The target was a protein containing a HicB-like antitoxin domain, and the sequence used may be just one domain of it. Its binding site spanned strands, neighbouring loops and a helical face.

Target sequence: MRYVYPCNIEGNETDGDGFTAIFPDVNGAITGGFTFKEALINAEDCLVVALSACVDCYEELPTPSPYQKGQELLTVQPVIAAQLDLYTAMREQNIGLPQLAQRLGISEDAAAPLLSLDYRTPIGQVIEAMYAVGCAPAVTEQVA

Starting binder, a 112-residue nanobody (VHH): EVQLVESGGGLVQAGGSLRLSCVASGITLSNNVLAWYRQPPGNERDWVATIYDGTAEYADSVKGRFTVSRDNAKNTLYLQMNSLEPEDTATYYCWDQTNRIWGQGTLVTVSS

Predicted starting complex, target first:
Amino acid sequence: MRYVYPCNIEGNETDGDGFTAIFPDVNGAITGGFTFKEALINAEDCLVVALSACVDCYEELPTPSPYQKGQELLTVQPVIAAQLDLYTAMREQNIGLPQLAQRLGISEDAAAPLLSLDYRTPIGQVIEAMYAVGCAPAVTEQVA
Amino acid sequence: EVQLVESGGGLVQAGGSLRLSCVASGITLSNNVLAWYRQPPGNERDWVATIYDGTAEYADSVKGRFTVSRDNAKNTLYLQMNSLEPEDTATYYCWDQTNRIWGQGTLVTVSS
């Protein structure tokens, strides 16, 4: 699995303050919940959204630190991983959404979902875009 | 329509202070993960600070000088900026991470 980030989840249910989840490697990735399970579910979404802010800002994606005992390891769905691979390839070539749309022969509006970090984006379209920027998808992303 | 509108930017001398506000309409900010970003002239947009409930994180470059806070009754996110440096010159944007909404930005210029 790729794009795996350690997450610190701290707190306790008896405190009344709930739990706080923080990704030490992902700037501003903080969330929480009343229970540990709720905080964990929210952290899964938080990771995707925080990475989407990196994409929106045209920033290099953060590098995960090594696992430390007591952390949770969280990852993204395969279609999100494919979108992040596409983004990384685009950054390496210094191309943005207009150039990607041009290579695919589609409008920018039709191309925008390819970088939205939305699990509902068809993975086949992301794979097509990856080939258009010379990026080979990982084997796990090719599963139907 | 959901909007985030920043205000409080302006020209300030180095060493000075400013307080930025981000007022939300069409959504409630309570319990949301909220952040400030900034875009220096000619550069990429950089993360500044994030707040969730009572927990805040800051970029190393602003720690000890900037404080993020929220007022749920006024549906407003704040950034208190003290000991401003010329390198803090940027357009500052608020970000509602929970709803994936960016504000339109407010310009801060720090003169030496």

All structures and shifts in binding described here were predicted computationally, and none was measured. Numbering is sequential along each chain and follows no antibody scheme.

At the start, the binder's CDR1 and CDR2 loops gathered around the target strand running from Ile30 to Gly32. CDR3 and several framework residues lay against the target helix bearing Val49, Ala53, Asp56 and Cys57.

## Trial 1: Arg100Leu

Binder Arg100, in CDR3, rested on target Val49 and hydrogen-bonded to the backbone of Ser116 and Leu117. The binder bearing Arg100Leu was predicted to underperform the running best, still the starting design, by a wide margin. It could not be placed reliably on the target. Leucine's side chain cannot donate hydrogen bonds, so an anchor was probably lost.

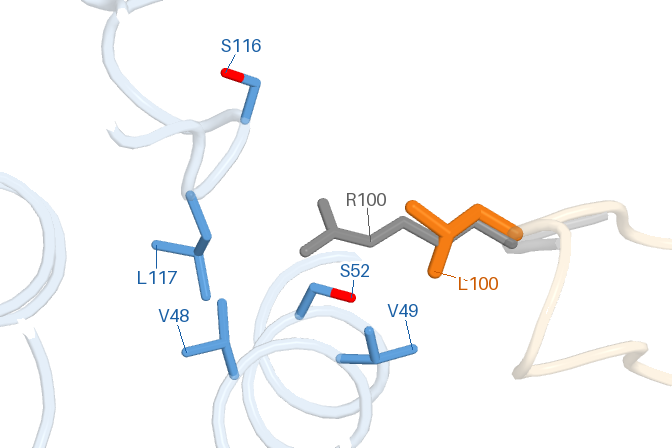
Arg100Leu overlaid on the earlier pose near target Val49, Ser116 and Leu117, with the old side chain gray, the new one orange and target residues blue. The close-ups each come from a single predicted structure, whose polar contacts are dashed; the text goes by what most predictions agree on, which may be fewer bonds.

## Trial 2: Thr50Tyr

Binder Thr50, in CDR2, sat against target Gly28 and Ile30. Per the model, binding after Thr50Tyr moved sharply downward from the running best. No dependable binding geometry emerged, perhaps because a large ring did not fit so close to the target backbone.

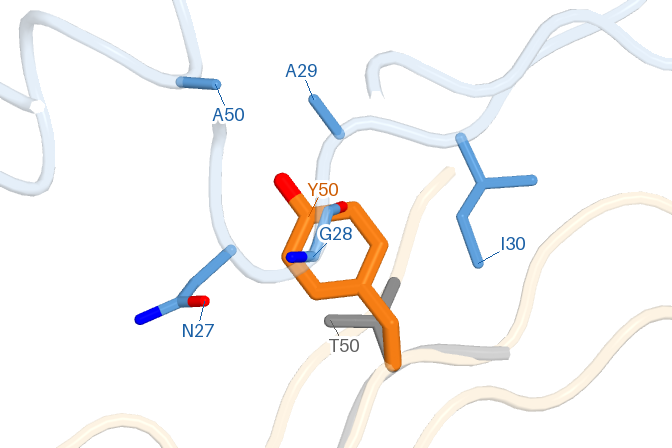
Thr50Tyr overlaid on the earlier pose, beside target Gly28 and Ile30.

## Trial 3: Thr50Asn/Tyr52Trp/Trp95Gln

In CDR2, Thr50 touched target Gly28 and Ile30, and Tyr52 lay along Ile30, Thr31 and Gly32. In CDR3, Trp95 met target Ala53. The combination was annotated as strongly reducing predicted affinity. Its placement was uncertain, and possible crowding at the strand could not be separated from the loss of a ring at the helix.

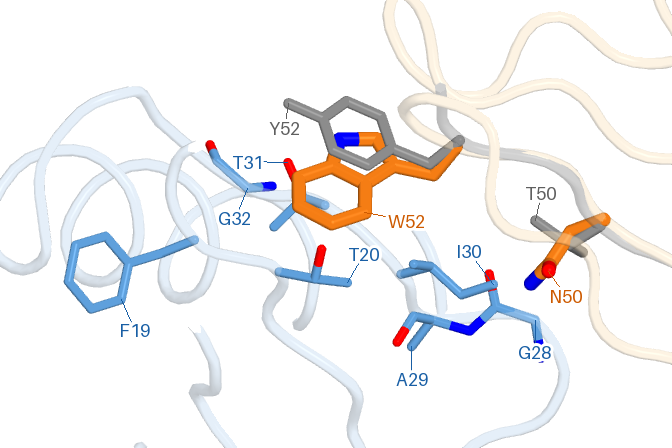
Tyr52Trp and Thr50Asn superimposed on the earlier pose, with target Thr20 and Gly28 through Gly32.

## Trial 4: Asp53Lys/Gly54Ser/Thr55Ile

In CDR2, Asp53 and Gly54 had no lasting target contact, while Thr55 grazed target Thr20, Ile22 and Ile30. The binder bearing these changes was predicted to outperform the running best and replaced it. Ile55 settled against target Thr20, Lys53 brushed target Asp17, and Ser54 stayed free. Added nonpolar contact or the removal of a negative charge near Asp17 may have helped, but the trial isolated neither.

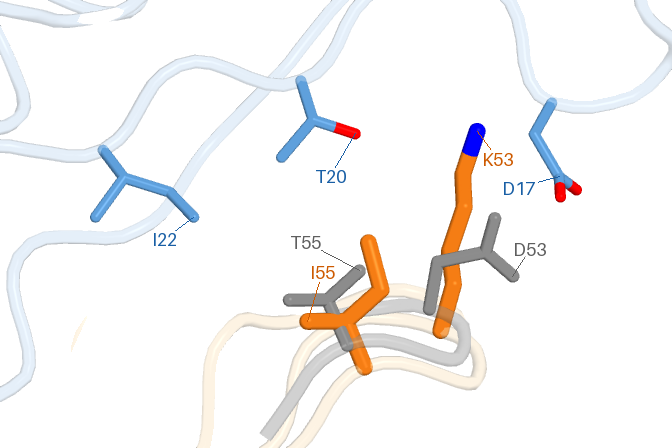
Thr55Ile and Asp53Lys with target Asp17, Thr20 and Ile22.

## Trial 5: Tyr52Asp/Ser54Ala/Gln97Phe

Binder Tyr52 covered target Ile30 through Gly32, Ser54 had no regular partner, and Gln97 in CDR3 touched target Val49. Modelled binding after these changes fell far below the running best, and the binder's position became unclear. Swapping a ring for a short carboxylate beside Ile30 was a plausible cost, though the other changes may have contributed.

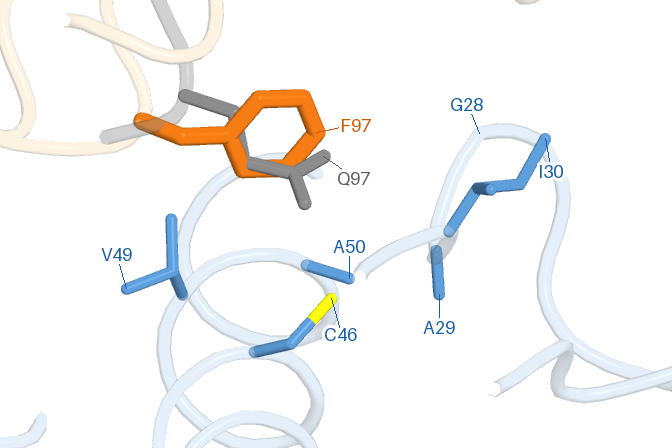
Gln97Phe with target Ile30, Cys46, Val49 and Ala50.

## Trial 6: Glu57Leu

Binder Glu57, in CDR2, leaned on target Ile30. The computed annotation for Glu57Leu was strongly affinity-enhancing, and the change joined the running best. Leu57 kept that contact, while binder Ile55 gained contact with Ile30 and Thr50 lost it. Leucine probably completed a hydrophobic cluster without the cost of stripping water from a charge.

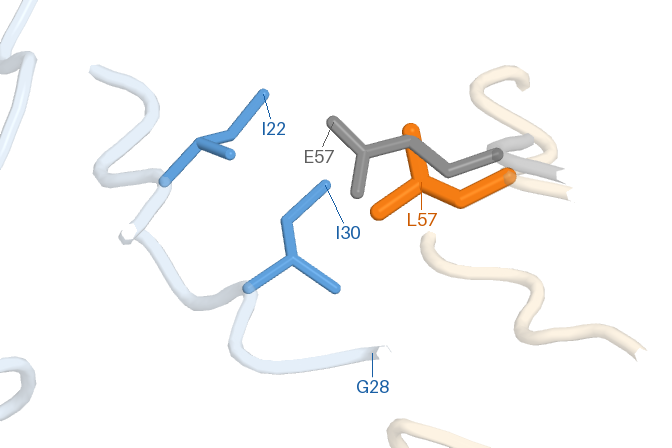
Glu57Leu with target Ile22, Gly28 and Ile30.

## Trial 7: Tyr52Lys

Binder Tyr52 lay across target Ile30 through Gly32 and now also hydrogen-bonded to the Gly32 backbone. The binder bearing Tyr52Lys greatly underperformed the running best in the prediction. No trustworthy complex was obtained. A flexible, charged chain was likely a poor substitute for a flat ring on this strand.

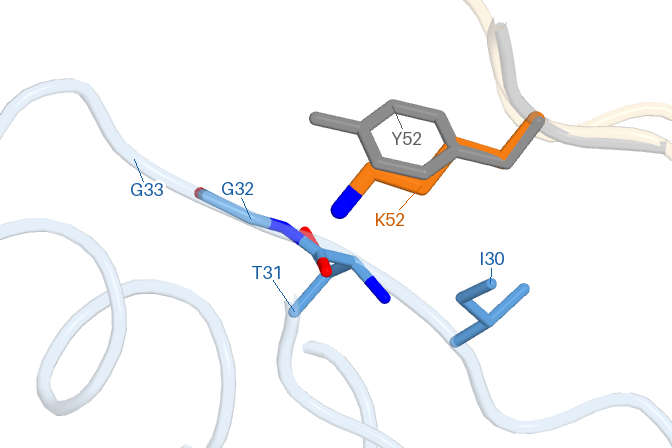
Tyr52Lys overlaid on the earlier pose, along target Ile30 through Gly33.

## Trial 8: Gln97Trp

Binder Gln97 touched target Val49. Per the model, binding after Gln97Trp dropped steeply relative to the running best. Trp97 reached target Ala29, Cys46, Val49 and Ala50, and binder Thr50 gained a hydrogen bond to the target Gly28 backbone. However, framework Tyr37 left target Cys57, and framework Glu44 approached the like charge of target Glu59. The bulky ring may have won local contact by shifting the rest of the binder.

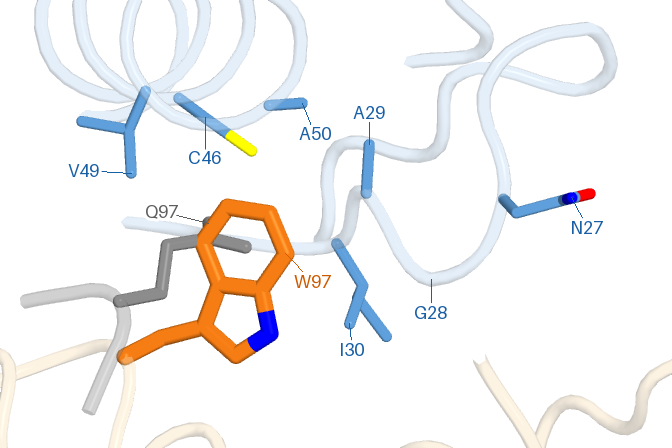
Gln97Trp among target Ala29, Cys46, Val49 and Ala50.

## Trial 9: Thr50Ser/Tyr52Val/Arg100His

Binder Thr50 met target Gly28, Tyr52 covered the target strand, and Arg100 held target Val49 and the Leu117 backbone. The predicted annotation for this set was strongly affinity-reducing. New contacts could not be assigned with confidence. Shorter side chains probably gave up packing and hydrogen bonds, but their individual shares were unknown.

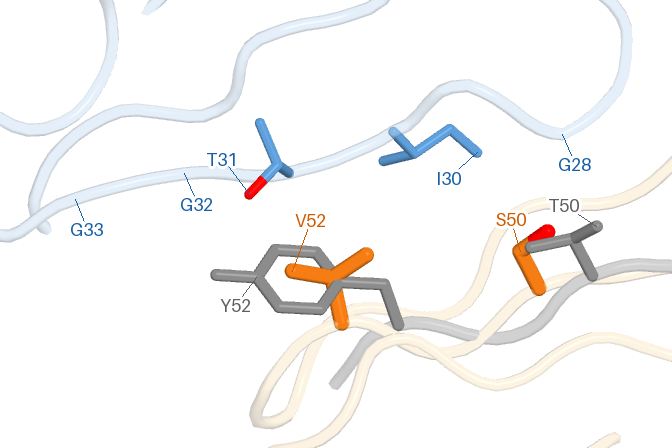
Tyr52Val and Thr50Ser with target Gly28 and Ile30 through Gly33.

## Trial 10: Gln97Arg

Binder Gln97 rested against Val49 on the target helix. The binder bearing Gln97Arg was predicted to trail the running best by a long way. Arg97 hydrogen-bonded to the target Ile30 backbone and touched Cys46 and Val49. Binder Leu57 and Trp95 picked up target Gly28 and Val49 respectively, while Val33 in CDR1 lost Ile30. These contacts did not readily explain the drop, though partly burying a large, charged group may have been costly.

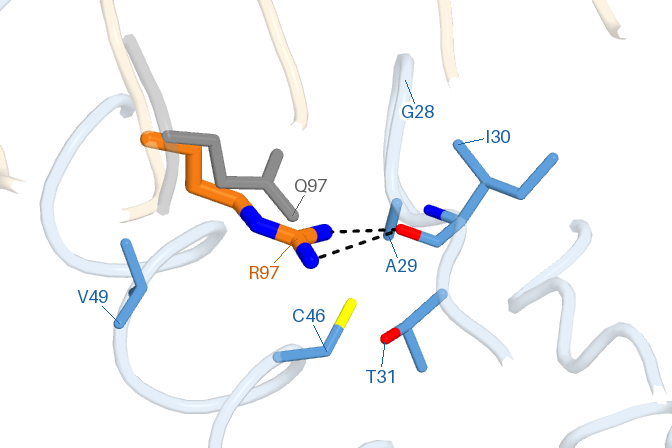
Gln97Arg with target Ile30, Cys46 and Val49.

## Trial 11: Lys53Asn

In the running best, binder Lys53 hydrogen-bonded to the backbone of target Asp17. Modelled binding after Lys53Asn moved neither clearly up nor down, and lysine was kept. Asn53 made no persistent contact, suggesting that the bond was worth little.

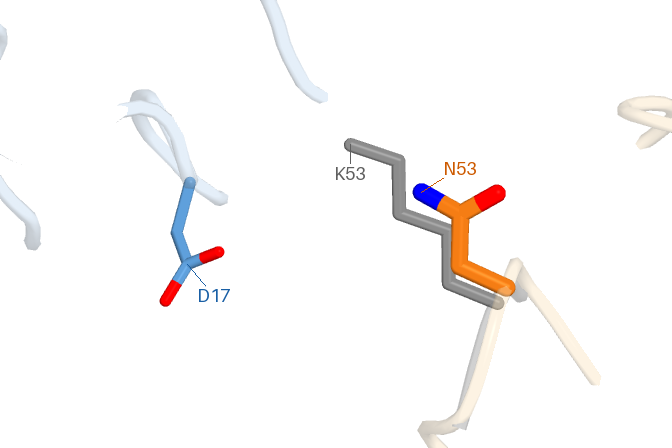
Lys53Asn near target Asp17.

## Trial 12: Leu57Ala

Binder Leu57 pressed against target Ile30. Leu57Ala was annotated as greatly lowering predicted affinity. Ala57 only skimmed Ile30, and binder Ile55 lost it too. Framework Trp102 lost its packing against target Ala53 and Asp56, although binder Val33 gained target Thr31. Since alanine is also uncharged, leucine's nonpolar bulk appeared to matter in itself.

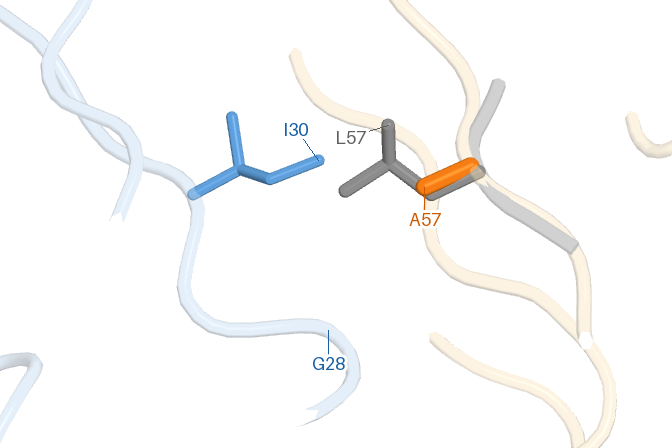
Leu57Ala with target Gly28 and Ile30.

## Trial 13: Tyr52Phe/Ile55Phe/Gln97Phe

Binder Tyr52 lay on the target strand and bonded to Gly32, Ile55 touched target Thr20 and Ile30, and Gln97 met target Val49. The binder bearing all three phenylalanines was predicted to underperform the running best. Phe52 kept the packing without the hydrogen bond, Phe55 kept only Ile30, and Phe97 added target Ala50. Binder Thr50 gained a hydrogen bond to the backbone of target Gly28, which Leu57 also reached. The lost contacts or the added bulk could each have been responsible.

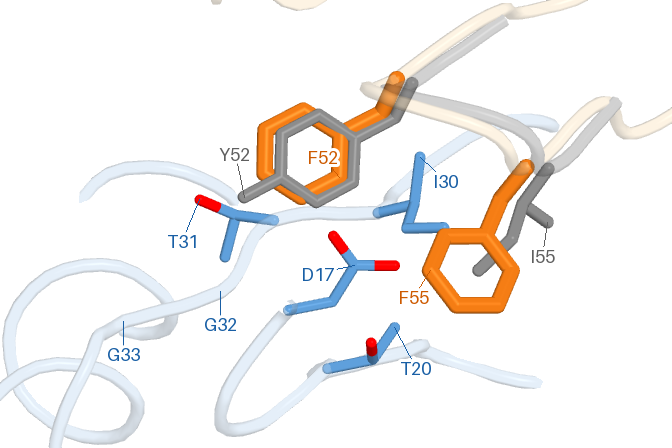
Tyr52Phe and Ile55Phe with target Thr20 and Ile30 through Gly33.

## Trial 14: Thr50Tyr/Tyr52Phe/Leu57Phe

Binder Thr50 touched target Gly28, while Tyr52 and Leu57 shared target Ile30, the tyrosine also bonding to Gly32. Per the model, binding after these changes moved far downward from the running best. The complex was poorly defined. Thr50Tyr had been damaging alone in the starting design, making it a likely contributor, though not necessarily the only one.

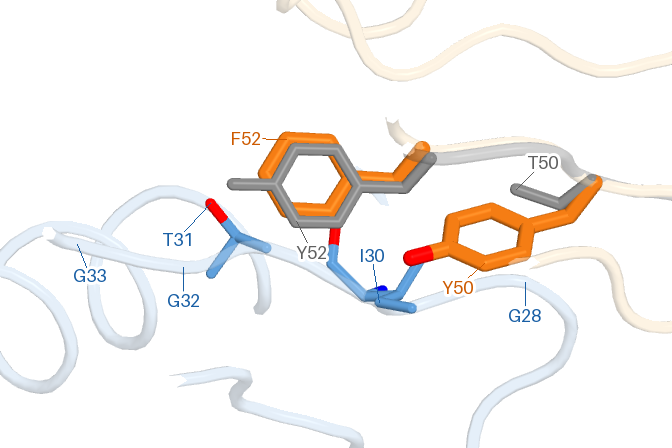
Tyr52Phe and Thr50Tyr superimposed on the earlier pose, with target Gly28 and Ile30 through Gly33.

## Trial 15: Arg100Asn

Binder Arg100 bridged target Val49 and the Leu117 backbone. The computed annotation for Arg100Asn was strongly affinity-reducing. Asn100 found no stable partner, and binder Trp102 lost target Ala53 and Asp56, including its hydrogen bond. Binder Val33 and Trp95 gained target Thr31 and Val49 respectively. With leucine also disfavoured, the position seemed to need arginine's reach together with its hydrogen-bonding tip.

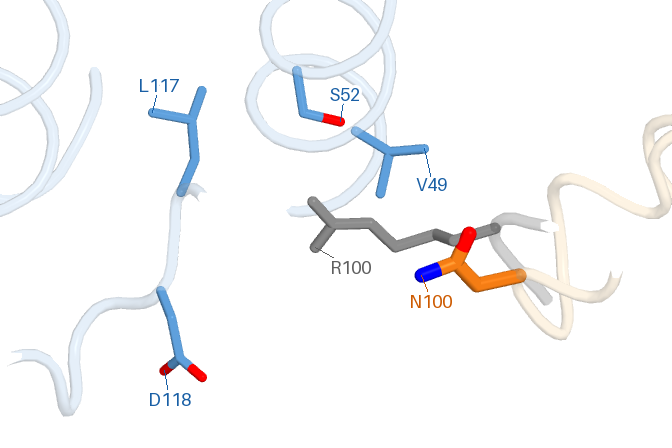
Arg100Asn with target Val49, Ser52, Leu117 and Asp118.

## Trial 16: Val33Ile/Gln97Gly/Arg100Trp

Binder Val33 touched target Ile30, while Gln97 and Arg100 shared target Val49, the arginine also bonding to Leu117. The binder bearing these changes was predicted to fall far short of the running best. Its orientation on the target was unresolved. Losing Arg100 was a likely cause, but the other changes were not tested alone.

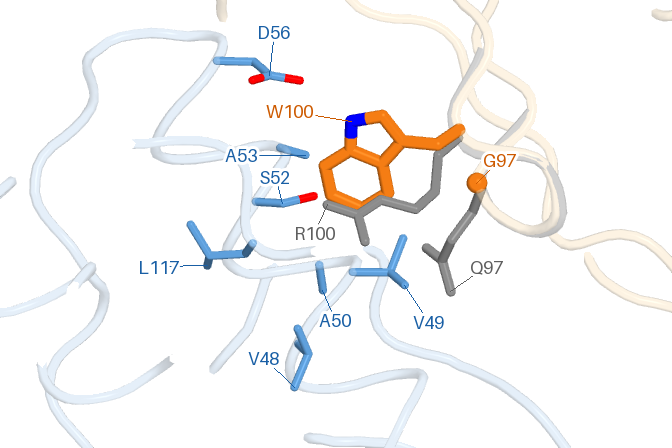
Arg100Trp and Gln97Gly overlaid on the earlier pose, near target Val49, Ala53, Asp56 and Leu117.

## Trial 17: Lys53Tyr

Binder Lys53 donated a hydrogen bond to the target Asp17 backbone. Computed binding after Lys53Tyr stayed about level with the running best, which was retained. Like asparagine, tyrosine formed no lasting contact, so this position was probably peripheral.

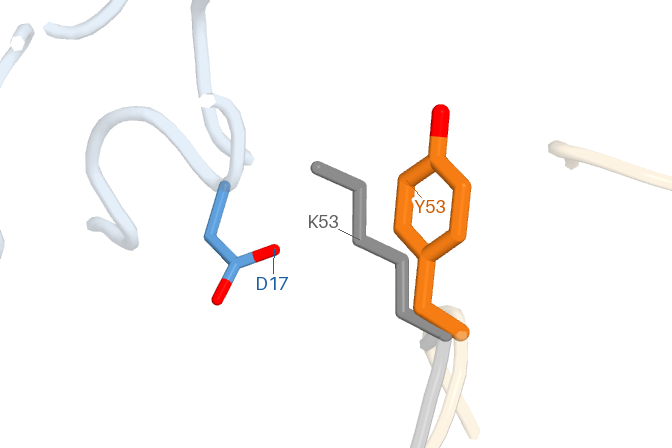
Lys53Tyr near target Asp17.

## The overall best

The best design carried Asp53Lys/Gly54Ser/Thr55Ile/Glu57Leu. It was predicted to bind far better than the start, with a confidently modelled interface.

Final sequence: EVQLVESGGGLVQAGGSLRLSCVASGITLSNNVLAWYRQPPGNERDWVATIYKSIALYADSVKGRFTVSRDNAKNTLYLQMNSLEPEDTATYYCWDQTNRIWGQGTLVTVSS

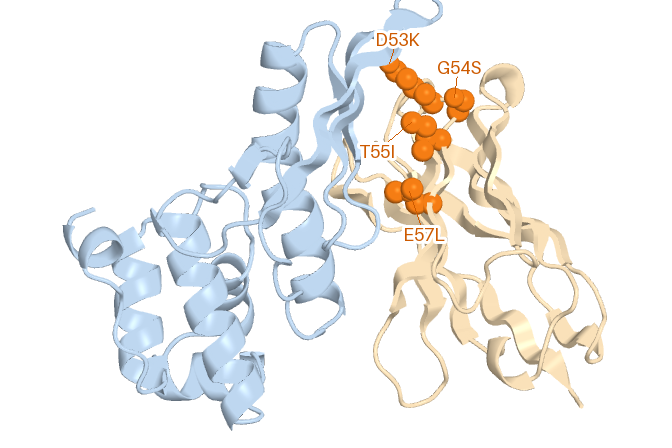
The final complex, with the target pale blue, the binder pale orange and side chains that differ from the start as orange spheres.

## What this target wanted from a binder

The predictions favoured a nonpolar cluster around target Ile30, built from binder Val33, Tyr52, Ile55 and Leu57. The clearest evidence was at 57, where leucine far surpassed both glutamate and alanine. Tyrosine at 52 supplied a flat ring and a hydrogen bond to the target backbone. Isoleucine at 55 fitted the cluster, although its benefit was never isolated.

On the helical face, the favoured design kept the long binder Arg100 reaching past target Val49 to the Leu117 backbone, and the modest, neutral Gln97 against Val49. Binder Trp95 and Trp102 covered target Ala53, with Trp102 also bonding to Asp56. Other framework contacts were present but untested: Tyr37 and Arg45 on target Cys57, Trp47 on target Asn27 and Gly28, and a salt bridge from Glu44 to target Arg91.

Binder position 53 tolerated lysine, asparagine and tyrosine alike. The predictions argued against replacing Tyr52 or Arg100, shrinking Leu57, placing tyrosine at 50, or enlarging Gln97, even when the larger side chain touched more of the target.